A binder for this site on the lactose phosphotransferase system repressor of Lactobacillus has to satisfy two kinds of chemistry at once. Greasy methionine, isoleucine and valine side chains lie among acids, amides and hydroxyls, and covering the former risks stripping water from the latter, which then need new partners.

The target: MLKQERFSKIVNILSTEEIVQVSDLANMMNVSEMTIRRDLRELDRRGKVLRVHGGAQSVSSSLIIEKNFNEKREIHVPEKKEVAKKSC

The starting antibody Fv: VH: EVQLVESGGGLVQPGGSLRLSCAASGFPFIYFNMHWVRQAPGKGLEWVAGIINLNGKTYYADSVKGRFTISADTSKNTAYLQMNSLRAEDTAVYYCARVNLSLYRAFDYWGQGTLVTVSS VL: DIQMTQSPSSLSASVGDRVTITCRASQFVNSNYLAWYQQKPGKAPKLLIYGASSLASGVPSRFSGSGSGTDFTLTISSLQPEDFATYYCQQQQSYPYTFGQGTKVEIK

Binder residues carry the label VH or VL, unlabelled residues are the target's, and numbering is sequential along each chain. Every structure and outcome here is computed, with nothing measured. Each step is compared with the reference, the best design up to that point.

## Step 1: VH 57, 102 and 105

If the binder takes on VH K57T, S102L and R105K, its engagement with the target will likely be severely impaired. In the reference, VH K57 hydrogen-bonds to N27 and N30, VH S102 to the backbone of E17 and I19, and VH R105 to S23 while forming a salt bridge with D24. The variant cannot be placed reliably on the target. Each replacement shortens or removes a hydrogen-bond donor, so any could be responsible.

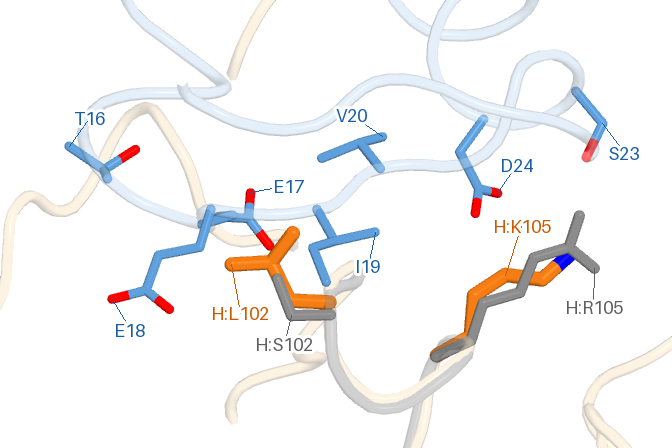
VH S102L and R105K overlaid on the earlier pose near E17, I19, S23 and D24, with old side chains gray, new ones orange and target residues blue. Throughout, dashed lines are the polar contacts of just the one model drawn; the discussion ignores those that don't recur across predictions.

## Step 2: VH 31 and 32

When introduced into this binder, VH Y31L and F32H are predicted to weaken binding sharply. VH Y31 lies against N12 and I13 and hydrogen-bonds to N12, while VH F32 rests on E17. No dependable complex emerges, perhaps because leucine offers no hydrogen bond and histidine makes a smaller, more polar cover.

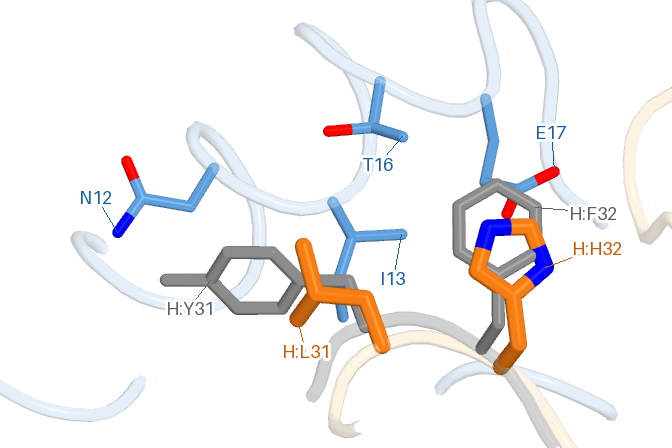
VH Y31L and F32H beside N12, I13, T16 and E17.

## Step 3: VH 33 and VL 97

With VH N33F and VL Y97P, the binder is expected to bind much more tightly. VH N33 only grazes M28, whereas phenylalanine settles against it, and aromatic rings suit methionine's polarizable sulfur. That is a plausible source of the gain, but VL 97, which has no consistent target contact in either form, may help indirectly. The binder also repositions, and VH I52 leaves N27. Both replacements enter the reference.

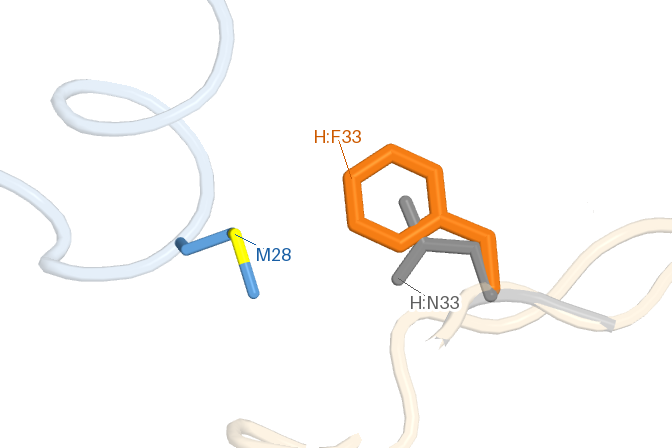
VH N33F next to M28, with the old binder overlaid on the new pose.

## Step 4: VH 33, 104 and 105

If the binder takes on VH F33L, Y104F and R105S, its engagement will likely be greatly reduced. The variant has no trustworthy placement. Leucine removes the ring against M28. VH Y104 lies against Q21 and, in this reference, hydrogen-bonds to the K80 backbone, which a phenylalanine side chain cannot do. Serine at VH 105 has no charge to offer D24.

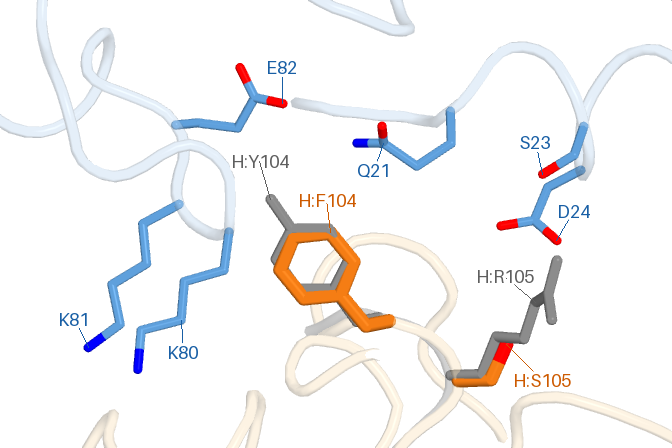
VH Y104F and R105S overlaid on the earlier pose near Q21, S23, D24 and K80.

## Step 5: VH 57 and VL 54

Introducing VH K57Y and VL S54R is predicted to impair binding badly. VH K57 hydrogen-bonds to N27, but tyrosine instead leans on N30 and bonds there. As the binder shifts, VH Y59 also loses its bond to N27, although VH I52 regains contact with it. VL 54 stays clear of the target. Leaving the N27 amide short of partners may be the cost.

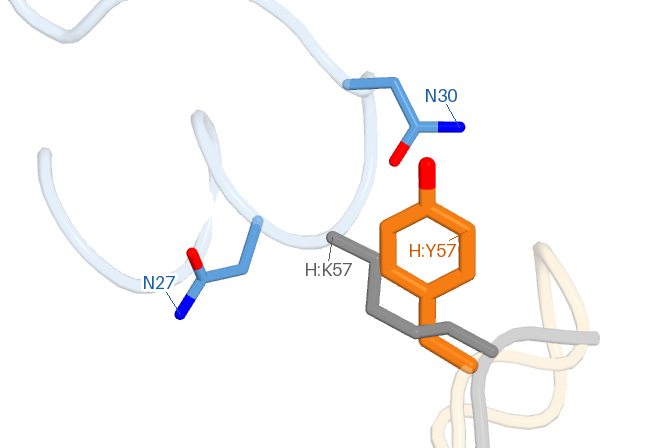
VH K57Y beside N27 and N30.

## Step 6: VH 54, 101 and 104

With VH L54Q, L101I and Y104D, the binder is expected to bind far less tightly. VH L54 covers K9 and M28. VH L101 nestles among E17, V20, D24 and M28, with its backbone hydrogen-bonded to E17. The variant's position is uncertain. Glutamine and aspartate make contact surfaces more polar, aspartate gives up the ring against Q21, and isoleucine's early branch may fit differently.

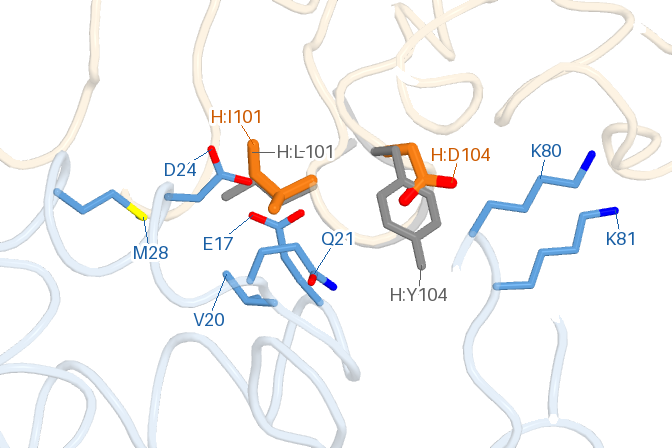
VH L101I and Y104D overlaid on the earlier pose near E17, V20, Q21, D24 and M28.

## Step 7: VH 55 and 101, VL 31

If the binder takes on VH N55I, VH L101D and VL S31F, its engagement will likely suffer heavily. No reliable complex forms in the prediction. The VH N55 amide hydrogen-bonds to the backbone of N27 and M28, a job isoleucine cannot do. Aspartate at VH 101 would put negative charge between the acidic E17 and D24. VL S31 has no regular contact to lose.

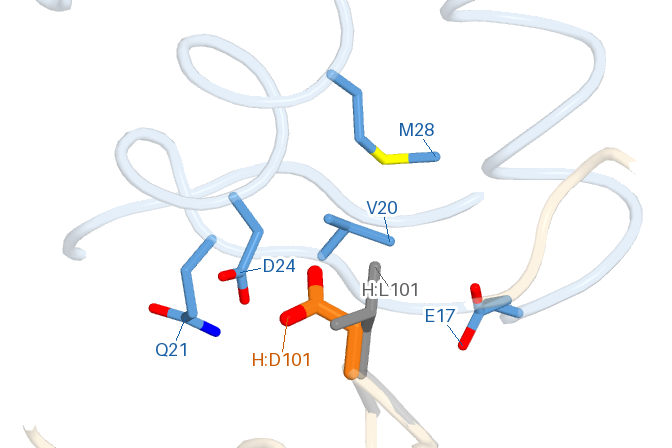
VH L101D overlaid on the earlier pose among E17, V20, D24 and M28.

## Step 8: VH 102 and VL 31

When introduced together, VH S102D and VL S31E are predicted to weaken binding greatly. The variant has no well-defined placement. The VH S102 hydroxyl can donate a hydrogen bond to the backbone around E17 and I19, while aspartate ordinarily only accepts. Both replacements also add negative charge, which this acidic stretch may repel.

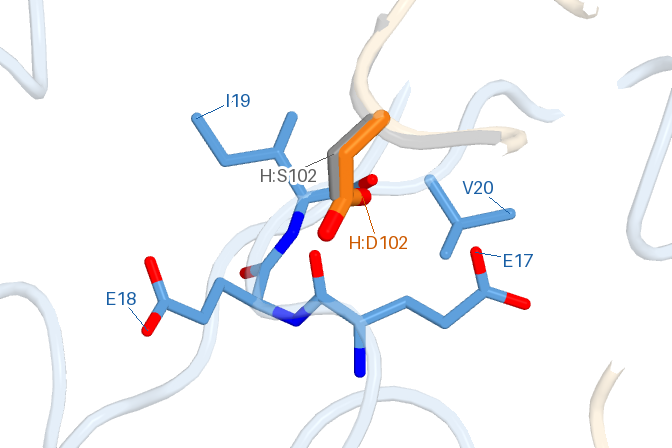
VH S102D overlaid on the earlier pose near E17, E18, I19 and V20.

## Step 9: VH 31, 55 and 101

With VH Y31R, N55L and L101G, the binder is expected to bind much more weakly. Its position is unresolved, so explanations rest on what is removed: the ring over N12 and I13, the amide bonded to the N27 and M28 backbone, and the leucine reaching V20 and M28. Glycine would leave a gap and could loosen CDR-H3.

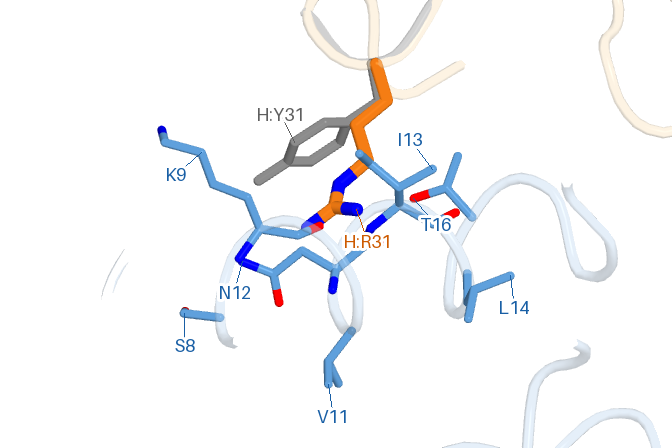
VH Y31R overlaid on the earlier pose near K9, N12, I13 and T16.

## Step 10: VH 31, 59 and 102

If the binder takes on VH Y31F, Y59D and S102D, its engagement will likely be strongly impaired. No credible placement is found. Phenylalanine keeps the VH 31 ring but lacks the hydroxyl for bonding to N12. Aspartate probably falls short of N27, the partner of VH Y59. Because VH S102D also appears in step 8, this says little about that hydroxyl alone.

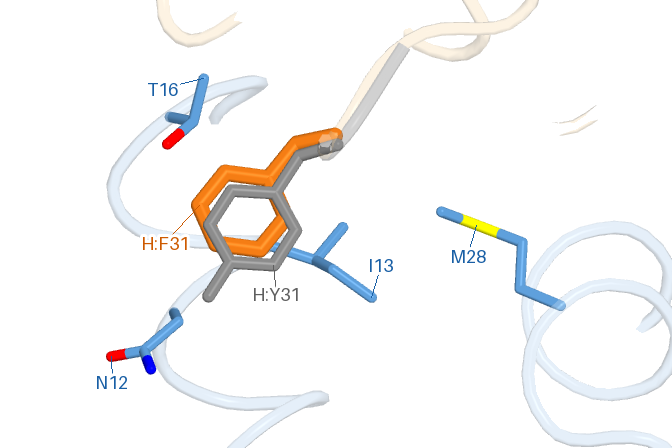
VH Y31F overlaid on the earlier pose near N12, I13 and T16.

## Step 11: VH 28 and 100, VL 96

When introduced into this binder, VH P28T, VH N100R and VL P96R are predicted to improve binding. VH N100 merely brushes E17, but arginine lies along it, forms a salt bridge with it and hydrogen-bonds to the T16 backbone. Threonine at VH 28 keeps only a faint touch of proline's contact with T16, and VL 96 makes no consistent contact either way.

The binder resettles. VH F32 leaves E17, VH S102 trades its bond to the I19 backbone for new bonding to E17, and VL Y95 gains a hydrogen bond to D24. Charge pairing at E17 is an appealing explanation, though not an isolated one. All three replacements join the reference.

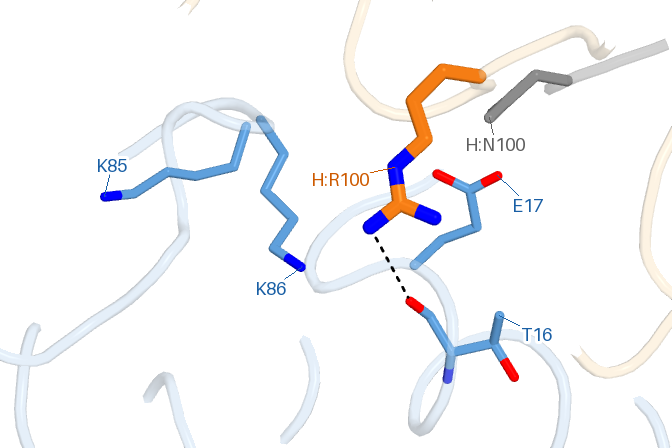
VH N100R beside T16 and E17.

## Step 12: VH 55 and 103

With VH N55W and L103I, the binder is expected to bind far more weakly. The variant cannot be positioned with confidence. VH L103 has no regular target contact, so suspicion falls on VH 55. Like isoleucine and leucine before it, tryptophan probably cannot reproduce the compact amide's bonds to the N27 and M28 backbone.

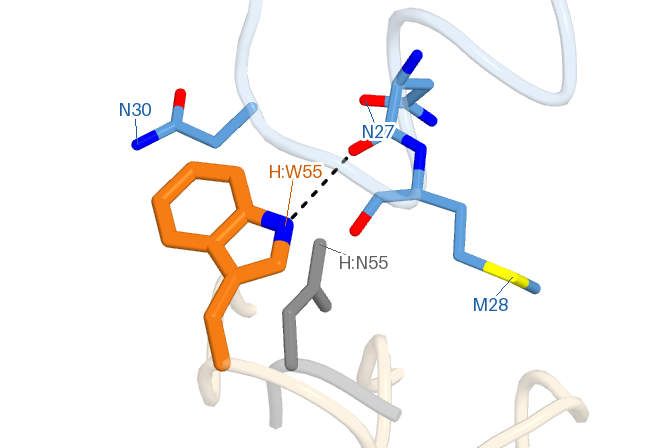
VH N55W near N27, M28 and N30.

## Step 13: VH 33, VL 96 and 97

If the binder takes on VH F33N, VL R96P and VL P97Y, its engagement will likely drop steeply. These restore starting residues and leave no dependable complex, even with VH R100 present. Losing the ring against M28 fits step 3, but the VL residues, neither in regular contact with the target, may matter by shaping CDR-L3.

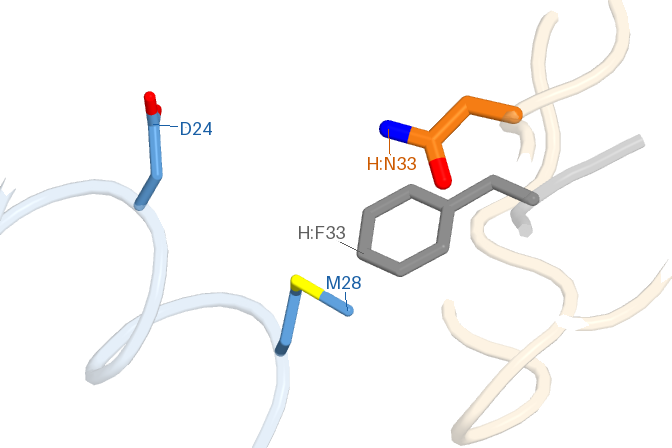
VH F33N near D24 and M28.

## Step 14: VH 54 and VL 57

Introducing VH L54A and VL S57G is predicted to reduce binding substantially. VH L54 spans K9, M28 and M29, whereas alanine just skims M28, and the binder moves. VL 57 is out of contact before and after, so lost hydrophobic cover is the likelier cause.

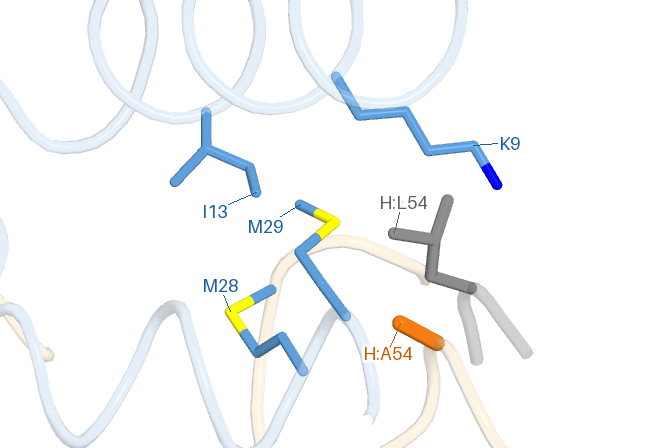
VH L54A near K9, I13, M28 and M29.

## Step 15: VH 32 and 101

With VH F32Y and L101N, the binder is expected to bind much less tightly. No placement is convincing. VH F32 now rests on T16, where an added hydroxyl might crowd the fit. Asparagine is near leucine's size, but would present a polar amide to the greasy V20 and M28.

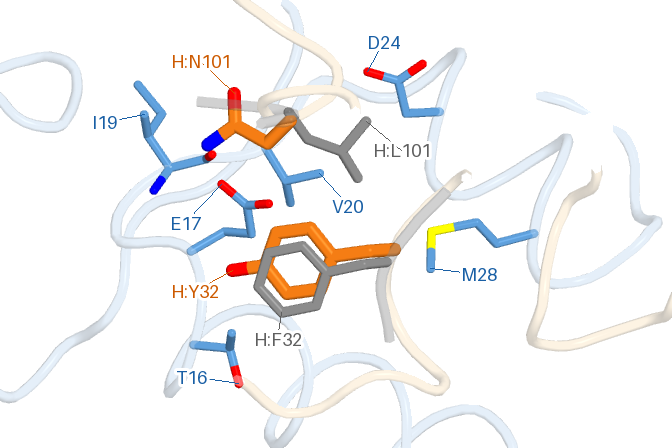
VH L101N and F32Y overlaid on the earlier pose near T16, E17, V20, D24 and M28.

## Step 16: VH 54 and 100

If the binder takes on VH L54E and R100Y, its engagement will likely be greatly weakened. The complex is too uncertain to read. Glutamate could in principle pair with K9, but would bring charge against M28 and M29 where leucine sat. Tyrosine at VH 100 cannot keep the salt bridge with E17.

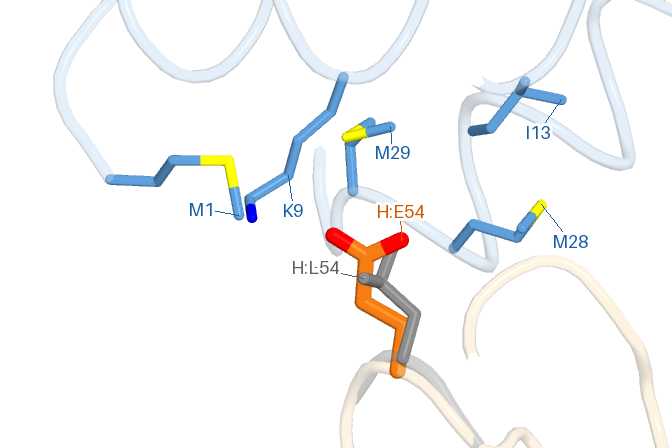
VH L54E overlaid on the earlier pose near K9, M28 and M29.

## What the target wants

The best design is the reference from step 11, carrying VH P28T, N33F and N100R with VL P96R and Y97P. Its interface is modelled with confidence, and it is predicted to bind far better than the start.

Its sequence: VH: EVQLVESGGGLVQPGGSLRLSCAASGFTFIYFFMHWVRQAPGKGLEWVAGIINLNGKTYYADSVKGRFTISADTSKNTAYLQMNSLRAEDTAVYYCARVRLSLYRAFDYWGQGTLVTVSS VL: DIQMTQSPSSLSASVGDRVTITCRASQFVNSNYLAWYQQKPGKAPKLLIYGASSLASGVPSRFSGSGSGTDFTLTISSLQPEDFATYYCQQQQSYRPTFGQGTKVEIK

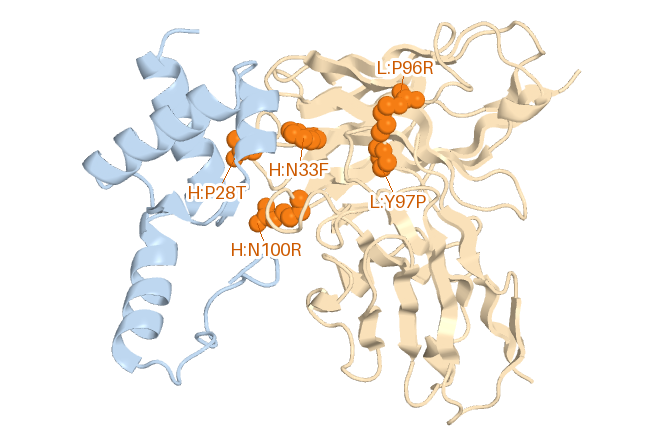
The final complex, with the target pale blue, the binder pale orange and side chains that differ from the start as orange spheres.

The predictions favor hydrophobic cover around M28, with phenylalanine at VH 33, isoleucine at VH 52 and leucines at VH 54 and 101 that extend to M29 and V20. Aromatic rings at VH 31, 32 and 104 cover N12 and I13, T16, and Q21 respectively.

Around that core, they favor positive charges and hydrogen-bond donors. Arginines at VH 100 and 105 pair with E17 and D24, supported by VH S102 and VL Y95. VH K57 and Y59 serve the N27 amide, and the compact VH N55 meets the nearby backbone.

They argue against shrinking the leucines or making them polar, putting bulky hydrophobic side chains at VH 55, and adding acids near E17 and D24. Since every step combines replacements, these are inferred preferences, and no position has been tested alone.